A minibinder against the cellobiose-specific IIA component of a Bacillota PTS system

The binder covers a long, mostly helical surface of the cellobiose-specific IIA component of a Bacillota phosphotransferase system (PTS). Leucines, isoleucines and methionines lie along this surface among histidines and charged residues. The binder has 77 residues in three helices.

Target sequence: MGENTEQDLMEIIMNIIINAGNAKSDAMNAIRAAKNFDFELAEKNLKLAQDSELLAHNAQTQLLAKESDGQKIELNLLIVHSQDHLMNCITFNELARELIDLYKTMENKKD

Starting binder: QSFAERFLRAQGASPESIKQYAEDAAEAHKEMLEALLEIVRQGIKGDMSPDEVVDKILEVMEKHTEKEEELFEKALQ

The predicted pose of the binder on its target:
């Protein structure tokens, strides 16, 4: 059971997937709040999404540290899946920021 | 079922299954981007209201998340 190395790797990958998933969900909720002109809720949800993105990025940094420390990490399905989740949550968070700003502009013009 | 079980099953995937999953995921991402660009294009042309554009963007985001999990589960088989 390559116990410590396998357990550490599993926890790193799990943290990427869970936190990237939370970020994507909160980004979509931020967009929904902005659509209703609830910008306090929109900003709150986007902050949560960005915090989760940071946690996922920190976990990816731990993965890279294992590689640079001379540990050869074999590519596996969950590693690829986790990287896809991370890239998507970055995209979702950037889209949410732009759409929130768009709706703020629309509200200001109604004035 | 559990993340530990998925992790162990994922370690058993062949190099060919990993490559196929990576290709399928990349294609799904490309399809999502193409759908988003078309939605924006229709919004610029005035074919959809701003609210309709955003509703469609959210729908694409949700469907892409579902597609990613579907592709992953298929690859675990």
């Amino acid at each position: 059971m390559g116990e410590n190395t396998e357990q550490d790797l599993m926890e790193i990958i799990m943290n990427i997937i869970i936190n990237a998933g939370n970020a994507k969900s909160d980004a979509m909720n931020a967009i929904r709040a902005a659509k209703n002109f609830d910008f306090e809720l929109a900003e709150k949800n986007l902050k949560l999404a960005q915090d989760s993105e940071l946690l996922a990025h920190n976990a990816q940094t731990q993965l890279l540290a294992k590689e640079s420390d001379g540990q050869k990490i074999e590519l596996n399905l969950l590693i690829v899946h986790s990287q896809d989740h991370l890239m998507n949550c970055i995209t979702f968070n950037e889209l949410a920021r732009e759409l929130i700003d768009l709706y703020k502009t629309m509200e200001n013009k109604k004035d | 079922q559990s993340f530990a079980e998925r992790f162990l099953r994922a370690q058993g995937a062949s190099p060919e299954s990993i490559k196929q999953y990576a290709e399928d995921a990349a294609e799904a991402h490309k399809e999502m981007l193409e759908a988003l660009l078309e939605i924006v294009r229709q919004g610029i042309k005035g074919d959809m209201s701003p609210d309709e554009v955003v509703d469609k963007i959210l729908e694409v985001m949700e469907k892409h998340t579902e597609k990613e999990e579907e592709l992953f589960e298929k690859a675990l088989q």

Every structure and binding outcome here is computed, and none has been measured. Each trial alters the template, meaning the best design so far. Changes are always in the binder, and the residues they contact belong to the target.

The first trial is p.Phe3Glu + p.Ala10Ile + p.Ala75Ile. Phe3, in the first helix, rests on the target's Met10, Ile13, Met14, Ile17 and Leu78. Both alanines touch its Leu77, and Ala10 also meets Leu78. By the model, the variant is less likely to bind, so the starting design remains the template. The isoleucines keep the alanines' partners, but Glu3 finds none. A carboxylate probably suits this greasy patch poorly.

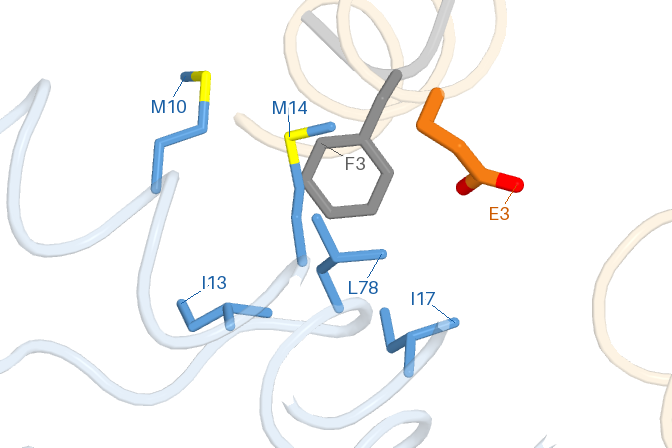
The p.Phe3Glu site beside target Met10, Ile13, Met14, Ile17 and Leu78, with the old side chain gray, the new one orange and target residues blue. Only one of the repeated predictions is pictured each time, with dashes for its possible hydrogen bonds; some don't hold up in repeat predictions, and the text doesn't count them.

In p.Phe3Leu + p.Phe7Leu, both rings on that patch are replaced; Phe7 lies against the target's Leu9, Met10, Ile13 and Leu78. The model finds binding less likely, and the pair is dropped. Neither leucine holds a lasting contact, which suggests that hydrophobicity alone is not enough and that size or shape matters.

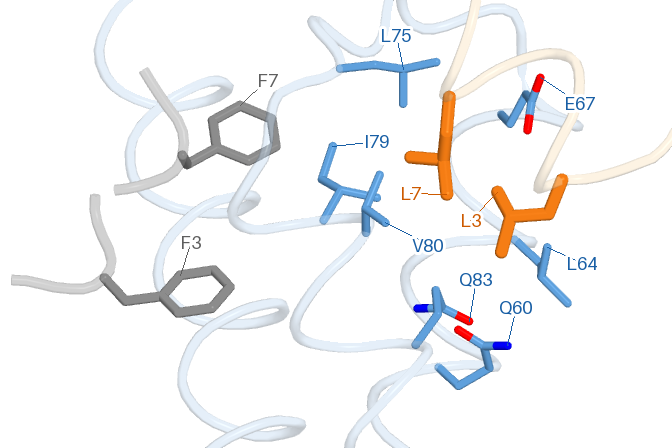
The p.Phe7Leu and p.Phe3Leu sites, with the old binder laid onto the new pose, shown with target residues including Gln60, Leu64, Ile79 and Val80.

Next comes p.His29Phe + p.Gly46Glu + p.Glu68His. His29 hydrogen-bonds to the target's Asn88, and Gly46 is away from the interface. Glu68, in the third helix, forms a salt bridge with Lys24 and a hydrogen bond with Asn88, but sits near the like-charged Asp84. This design is more likely to bind, by the model, and becomes the template. Phe29 leans on the target's Asn88 and Thr91, while Glu46 touches nothing. His68 nestles against His81, Asp84 and His85, hydrogen-bonding to His81, and the binder's Tyr21 gains a hydrogen bond to Asp84. Relief of charge repulsion is a plausible cause, though the changes are not tested separately.

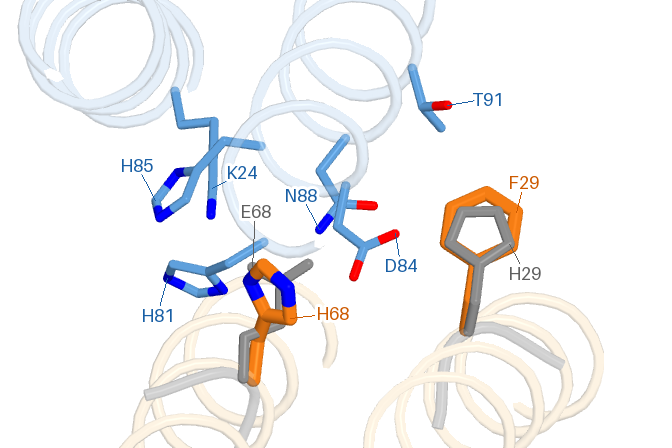
The p.Glu68His and p.His29Phe sites with target Lys24, His81, Asp84, His85, Asn88 and Thr91.

The trial p.Phe3Asn + p.Phe7Pro + p.Leu58Phe alters both rings on the hydrophobic patch, along with a leucine touching the target's Met28 and Ile31. Binding becomes less likely in the model, and the template stays. Asn3 has no stable partner, Pro7 meets only Met10 and Met14, and Phe58 extends to Arg32. The patch is less well covered, and proline may also distort the first helix.

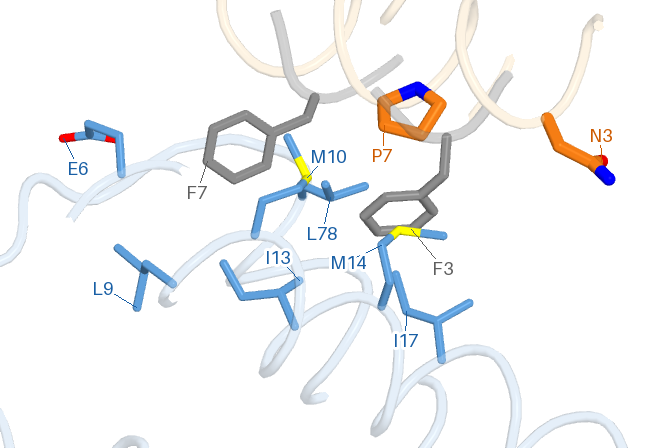
The p.Phe7Pro and p.Phe3Asn sites with target Glu6, Leu9, Met10, Ile13, Met14, Ile17 and Leu78.

With p.Gln11Asp + p.Asp51Ser, both ends of the interface change. Gln11 hydrogen-bonds to the target's Glu6, while Asp51 touches Lys35 and hydrogen-bonds to Tyr103. The model rates this variant less likely to bind, and it is set aside. Asp11 bonds to Asn76 but brings a negative charge close to Glu6. Ser51 has a backbone hydrogen bond with Tyr103 but lets go of Lys35. Either the repulsion or the lost contact could be responsible.

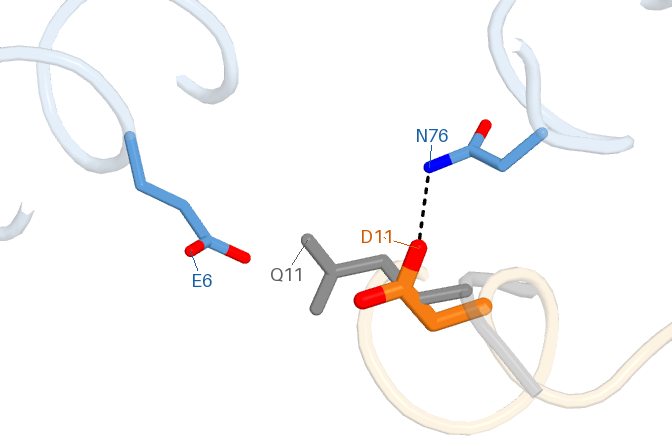
The p.Gln11Asp site with target Glu6 and Asn76.

The same serine appears in p.Tyr21His + p.Asp51Ser. Tyr21, in the second helix, lies against the target's Leu77, Val80 and His81 and hydrogen-bonds to His81 and Asp84. Again the result is less likely to bind, by the model, and is not kept. His21 retains only Leu77, and Ser51 merely grazes Lys35 and Tyr103. The serine is common to both setbacks and may contribute.

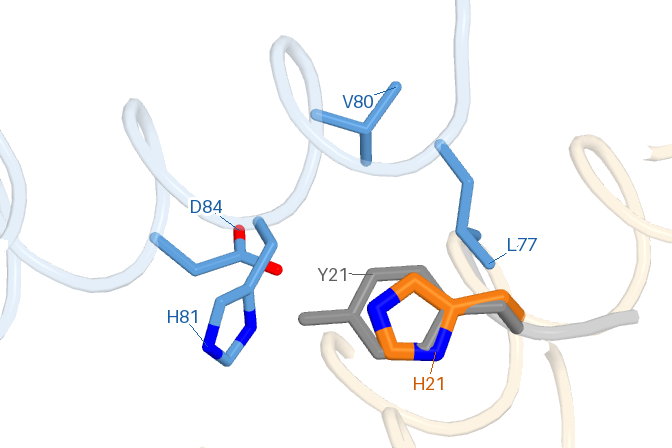
The p.Tyr21His site with target Leu77, Val80, His81 and Asp84.

The pair p.Asp51Glu + p.Glu69Ala lengthens the acid beside the target's Lys35 and Tyr103 and removes one that now only brushes His81 and His85. The modelled likelihood of binding falls, leaving the template as it is. Glu51 touches Tyr103 without the hydrogen bond and loses Lys35, and Ala69 is out of contact. The longer side chain may place its polar tip badly.

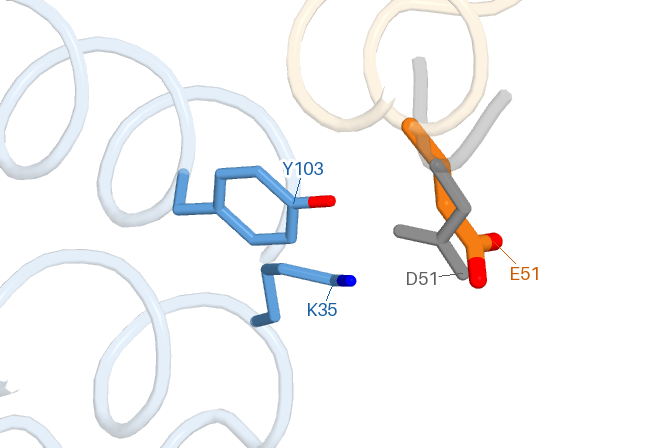
The p.Asp51Glu site with target Lys35 and Tyr103.

In p.Val54Ile + p.His68Thr, the valine sits against the target's Lys35 and Tyr103, and the histidine against His81, Asp84 and His85. The model judges the variant less likely to bind, and neither change is retained. Ile54 trades Lys35 for Leu99, while Thr68 only skims His81 and Asn88. Threonine is probably too short to fill the histidine's place.

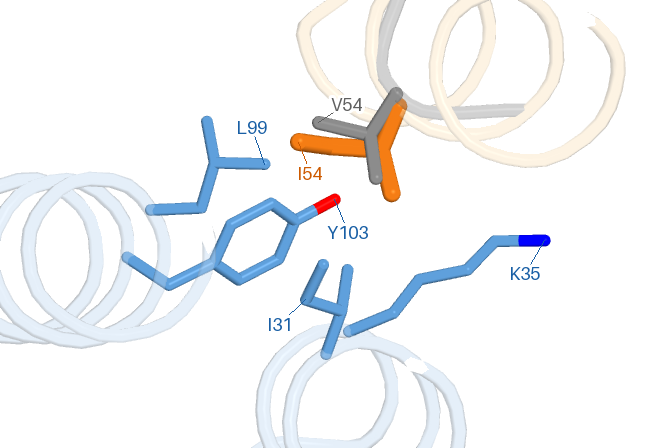
The p.Val54Ile site with target Ile31, Lys35, Leu99 and Tyr103.

The trial p.Phe7Ile + p.Tyr21Asn removes one ring from the patch around the target's Met10 and another from beside His81 and Asp84. By the model, the design is about as likely to bind as the template, which is kept. Ile7 touches Met10, Met14 and Leu78, and Asn21 only Leu77. The binder's Phe3 also loses much of its packing, while its Gln11, Phe29 and His64 pick up contacts. The contacts do not readily explain the tie, but neither replaced ring appears indispensable.

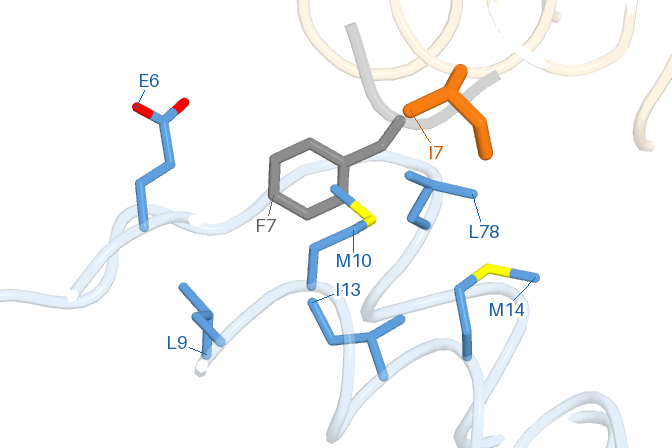
The p.Phe7Ile site with target Glu6, Leu9, Met10, Ile13, Met14 and Leu78.

Next, p.Leu36Ile + p.Asp51Asn alters a leucine at the fringe of the target's Leu95 and the aspartate beside Lys35 and Tyr103. The model makes this design more likely to bind, and both changes enter the template. Ile36 is as peripheral as the leucine. Asn51 keeps the aspartate's contacts and adds a backbone hydrogen bond with Tyr103, as does the binder's Pro50. A neutral amide of the same length may seat the start of the third helix better, though Ile36 could also contribute.

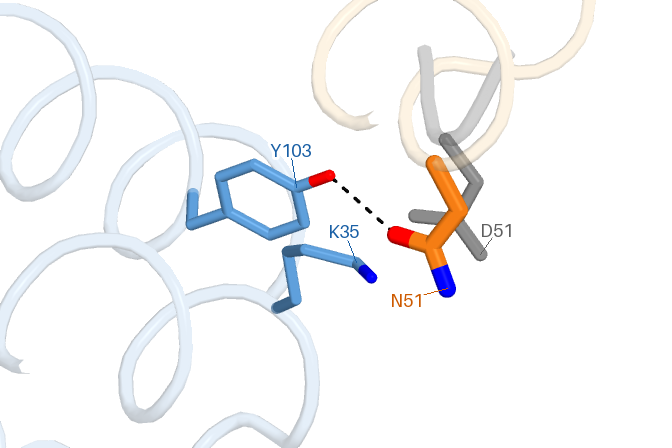
The p.Asp51Asn site with target Lys35 and Tyr103.

In p.Tyr21Ala + p.Met61Arg, the tyrosine beside the target's Leu77 and His81 is replaced along with a methionine set among Met28, Ile31, Phe92 and Leu95. Binding is less likely, by the model, so the template stands. Ala21 hardly reaches Leu77. Arg61 keeps Phe92 but leaves the other hydrophobic partners and approaches the positively charged Lys24. Since asparagine at 21 was tolerated in one pairing, putting a charge in this nonpolar site is the stronger suspect.

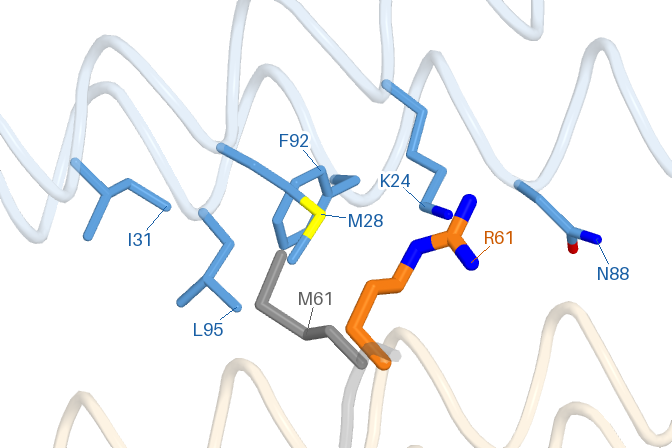
The p.Met61Arg site with target Lys24, Met28, Ile31, Asn88, Phe92 and Leu95.

The trial p.Phe3Tyr + p.Leu8Trp + p.Asn51Asp adds a hydroxyl to the ring on the hydrophobic patch, enlarges a residue with no target contact, and restores the aspartate by the target's Tyr103. The variant comes out less likely to bind in the model and is discarded. Tyr3 holds only Met14 and Ile17, Trp8 finds no partner, and Asp51 lacks the backbone hydrogen bond. The patch may disfavor even a hydroxyl, but the reversion could matter too.

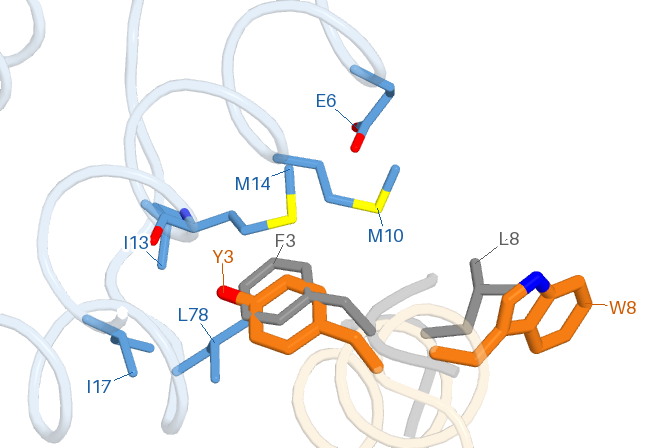
The p.Phe3Tyr and p.Leu8Trp sites with target Glu6, Met10, Ile13, Met14, Ile17 and Leu78.

Near the binder's C terminus, p.Phe72Trp + p.Leu76Ala changes two residues that touch the target's Leu77, with Phe72 also meeting Leu78 and His81. The model considers binding less likely, and the template is unchanged. Trp72 keeps the same partners, Ala76 nearly loses Leu77, and the binder's Phe3 slips off Met10, Ile13 and Ile17. Thinner cover of Leu77 or crowding by the larger ring might account for it.

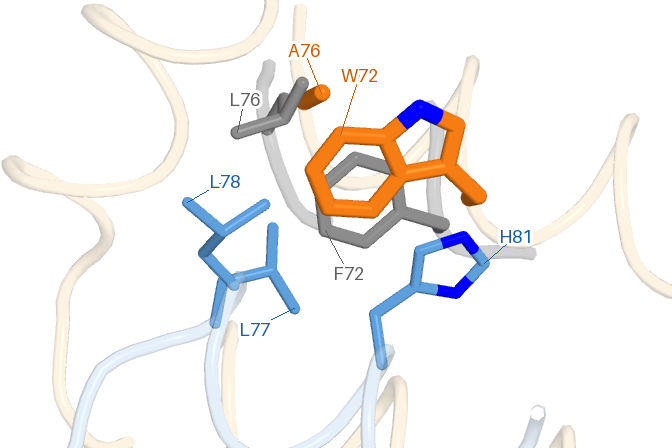
The p.Phe72Trp and p.Leu76Ala sites with target Leu77, Leu78 and His81.

With p.Val54Trp + p.His68Asn, the valine against the target's Lys35 and Tyr103 grows, and the histidine against His81, Asp84 and His85 shrinks. This design is far less likely to bind, by the model, and is dropped. No reliable placement of the binder emerges, so new contacts cannot be read. Tryptophan may be too bulky for the valine's space, compounding the loss of the histidine.

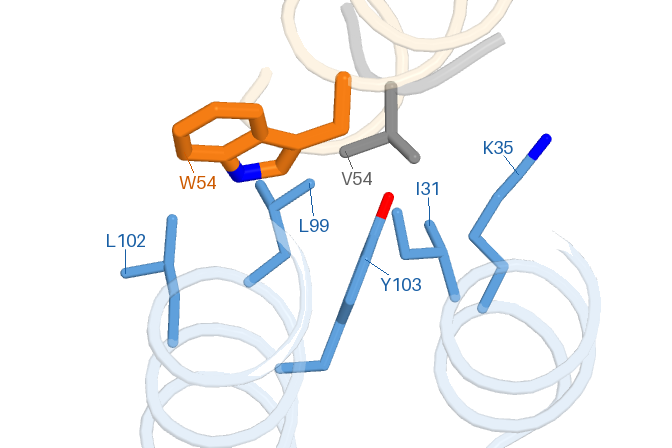
The p.Val54Trp site with target Ile31, Lys35, Leu99, Leu102 and Tyr103.

The pair p.Phe29Leu + p.Thr65Val replaces a ring on the target's Asn88 and Thr91 and a threonine touching Lys24. Binding becomes more likely in the model, and this is the new template. Leu29 only brushes Met87, Asn88 and Thr91. Val65 meets the target's Phe92, and the binder's His64 now touches Phe92 and hydrogen-bonds to Asn88. Exchanging a hydroxyl for a methyl plausibly suits that aromatic neighbor, although the leucine may help by making room.

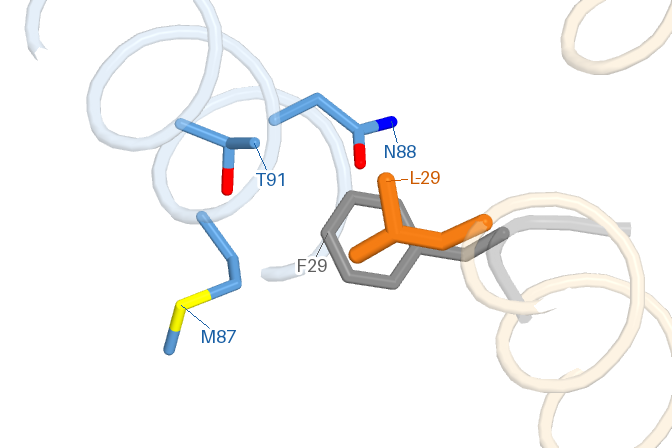
The p.Phe29Leu site with target Met87, Asn88 and Thr91.

In p.Ile18Thr + p.Pro50Val, the isoleucine lies against the target's Leu75, Asn76 and Leu77, while the proline touches Met106 and has a backbone hydrogen bond with Tyr103. The model sees about the same likelihood of binding, and the template is retained. Thr18 makes only glancing contacts. Val50 rests on Tyr103 and Met106, but the backbone bonds from binder positions 50 and 51 disappear. These contacts may be dispensable, or the new packing may offset their loss.

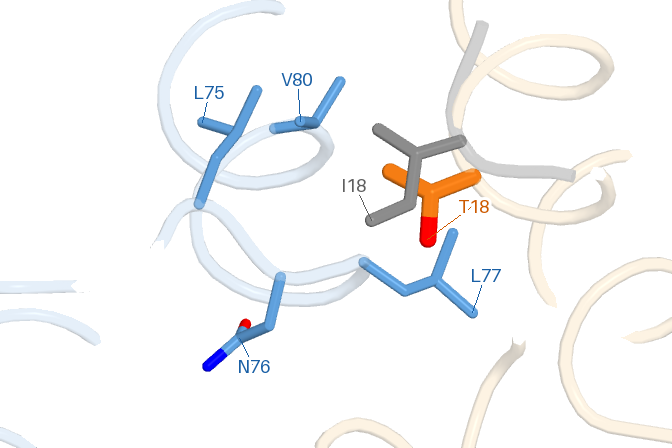
The p.Ile18Thr site with target Leu75, Asn76, Leu77 and Val80.

Then comes p.Arg6Tyr + p.Phe7Lys + p.Met32Val. Arg6 grazes the target's Leu78, Phe7 spans Glu6 and the hydrophobic patch, and Met32 touches Phe92. By the model, the variant is less likely to bind, and it is not carried forward. Lys7 forms a salt bridge with Glu6 and keeps Met10, but Tyr6 and Val32 have no lasting contacts, and the binder's Phe3 loses Ile13, Ile17 and Leu78. The salt bridge apparently cannot repay the nonpolar packing lost.

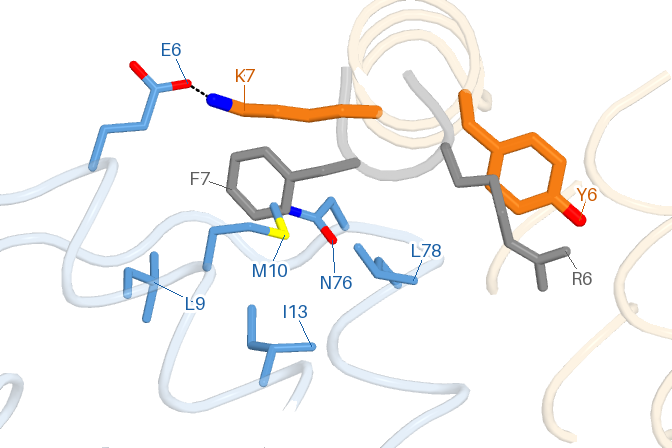
The p.Phe7Lys and p.Arg6Tyr sites with target Glu6, Leu9, Met10, Ile13, Asn76 and Leu78.

The trial p.Leu29Pro + p.Ile36Tyr + p.His68Ala changes peripheral residues near the target's Asn88 and Leu95, plus the histidine, which now hydrogen-bonds to both His81 and Asn88. The model finds it much less likely to bind, and the template stays. Tyr36 settles on Leu95, but Pro29 scarcely meets Asn88 and Ala68 scarcely meets His81 and Asp84. Emptying the histidine's site and putting proline inside the second helix are both likely costs.

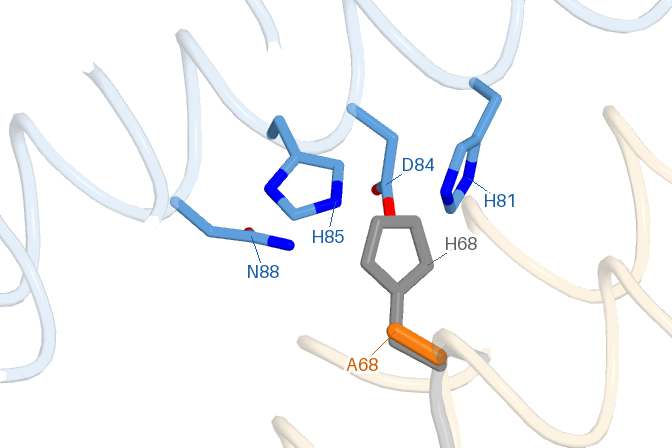
The p.His68Ala site with target His81, Asp84, His85 and Asn88.

In p.Leu29Trp + p.Met61Glu + p.Leu76Trp, Leu29 starts at the edge of the target's Asn88, Met61 against Met28, Ile31 and Phe92, and Leu76 on Leu77. Binding is far less likely, by the model, and the changes are rejected. Trp29 hydrogen-bonds to Asn88, while Trp76 mostly misses Leu77. Glu61 forms a salt bridge with Lys24 but abandons Met28 and Ile31. As with arginine, a charge here probably costs hydrophobic packing, and the tryptophans may add crowding.

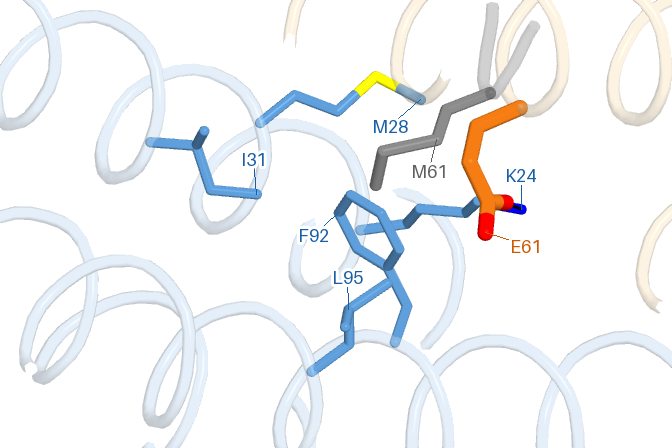
The p.Met61Glu site with target Lys24, Met28, Ile31, Phe92 and Leu95.

The best design overall carries p.His29Leu + p.Leu36Ile + p.Gly46Glu + p.Asp51Asn + p.Thr65Val + p.Glu68His. By the model, it is far more likely to bind than the starting design, and its interface is predicted with confidence.

Final binder: QSFAERFLRAQGASPESIKQYAEDAAEALKEMLEAILEIVRQGIKEDMSPNEVVDKILEVMEKHVEKHEELFEKALQ

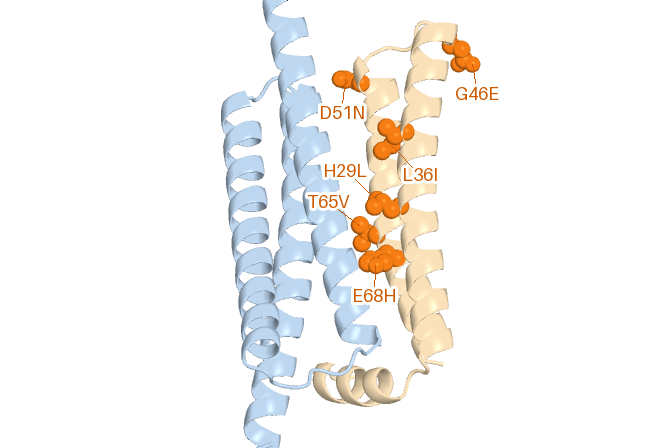
The whole final complex, with the target pale blue, the binder pale orange and side chains that differ from the start as orange spheres.

The predictions favor nonpolar cover over much of this target, with the caveat that no trial tests a change alone. The patch around the target's Met10, Ile13 and Leu78 does best with phenylalanine at binder position 3 and phenylalanine, or perhaps isoleucine, at 7. The target's Leu77 is well served by the binder's Phe72 and Leu76. Its Met28, Ile31 and Phe92 suit hydrophobic side chains, supplied by the binder's Leu58, Met61, Met32 and Val65.

At the polar sites, the predictions favor histidine at binder position 68, against the target's His81, Asp84 and His85, and asparagine at 51 with a compact valine at 54, beside its Lys35 and Tyr103. Binder positions 18, 21 and 50 seem to allow some variation. The model argues against charges at binder positions 3, 7 and 61, even where a salt bridge forms. It also disfavors designs with acids next to the target's Glu6 or Asp84, smaller side chains at binder position 68, prolines within helices, or tryptophans in place of smaller interface residues.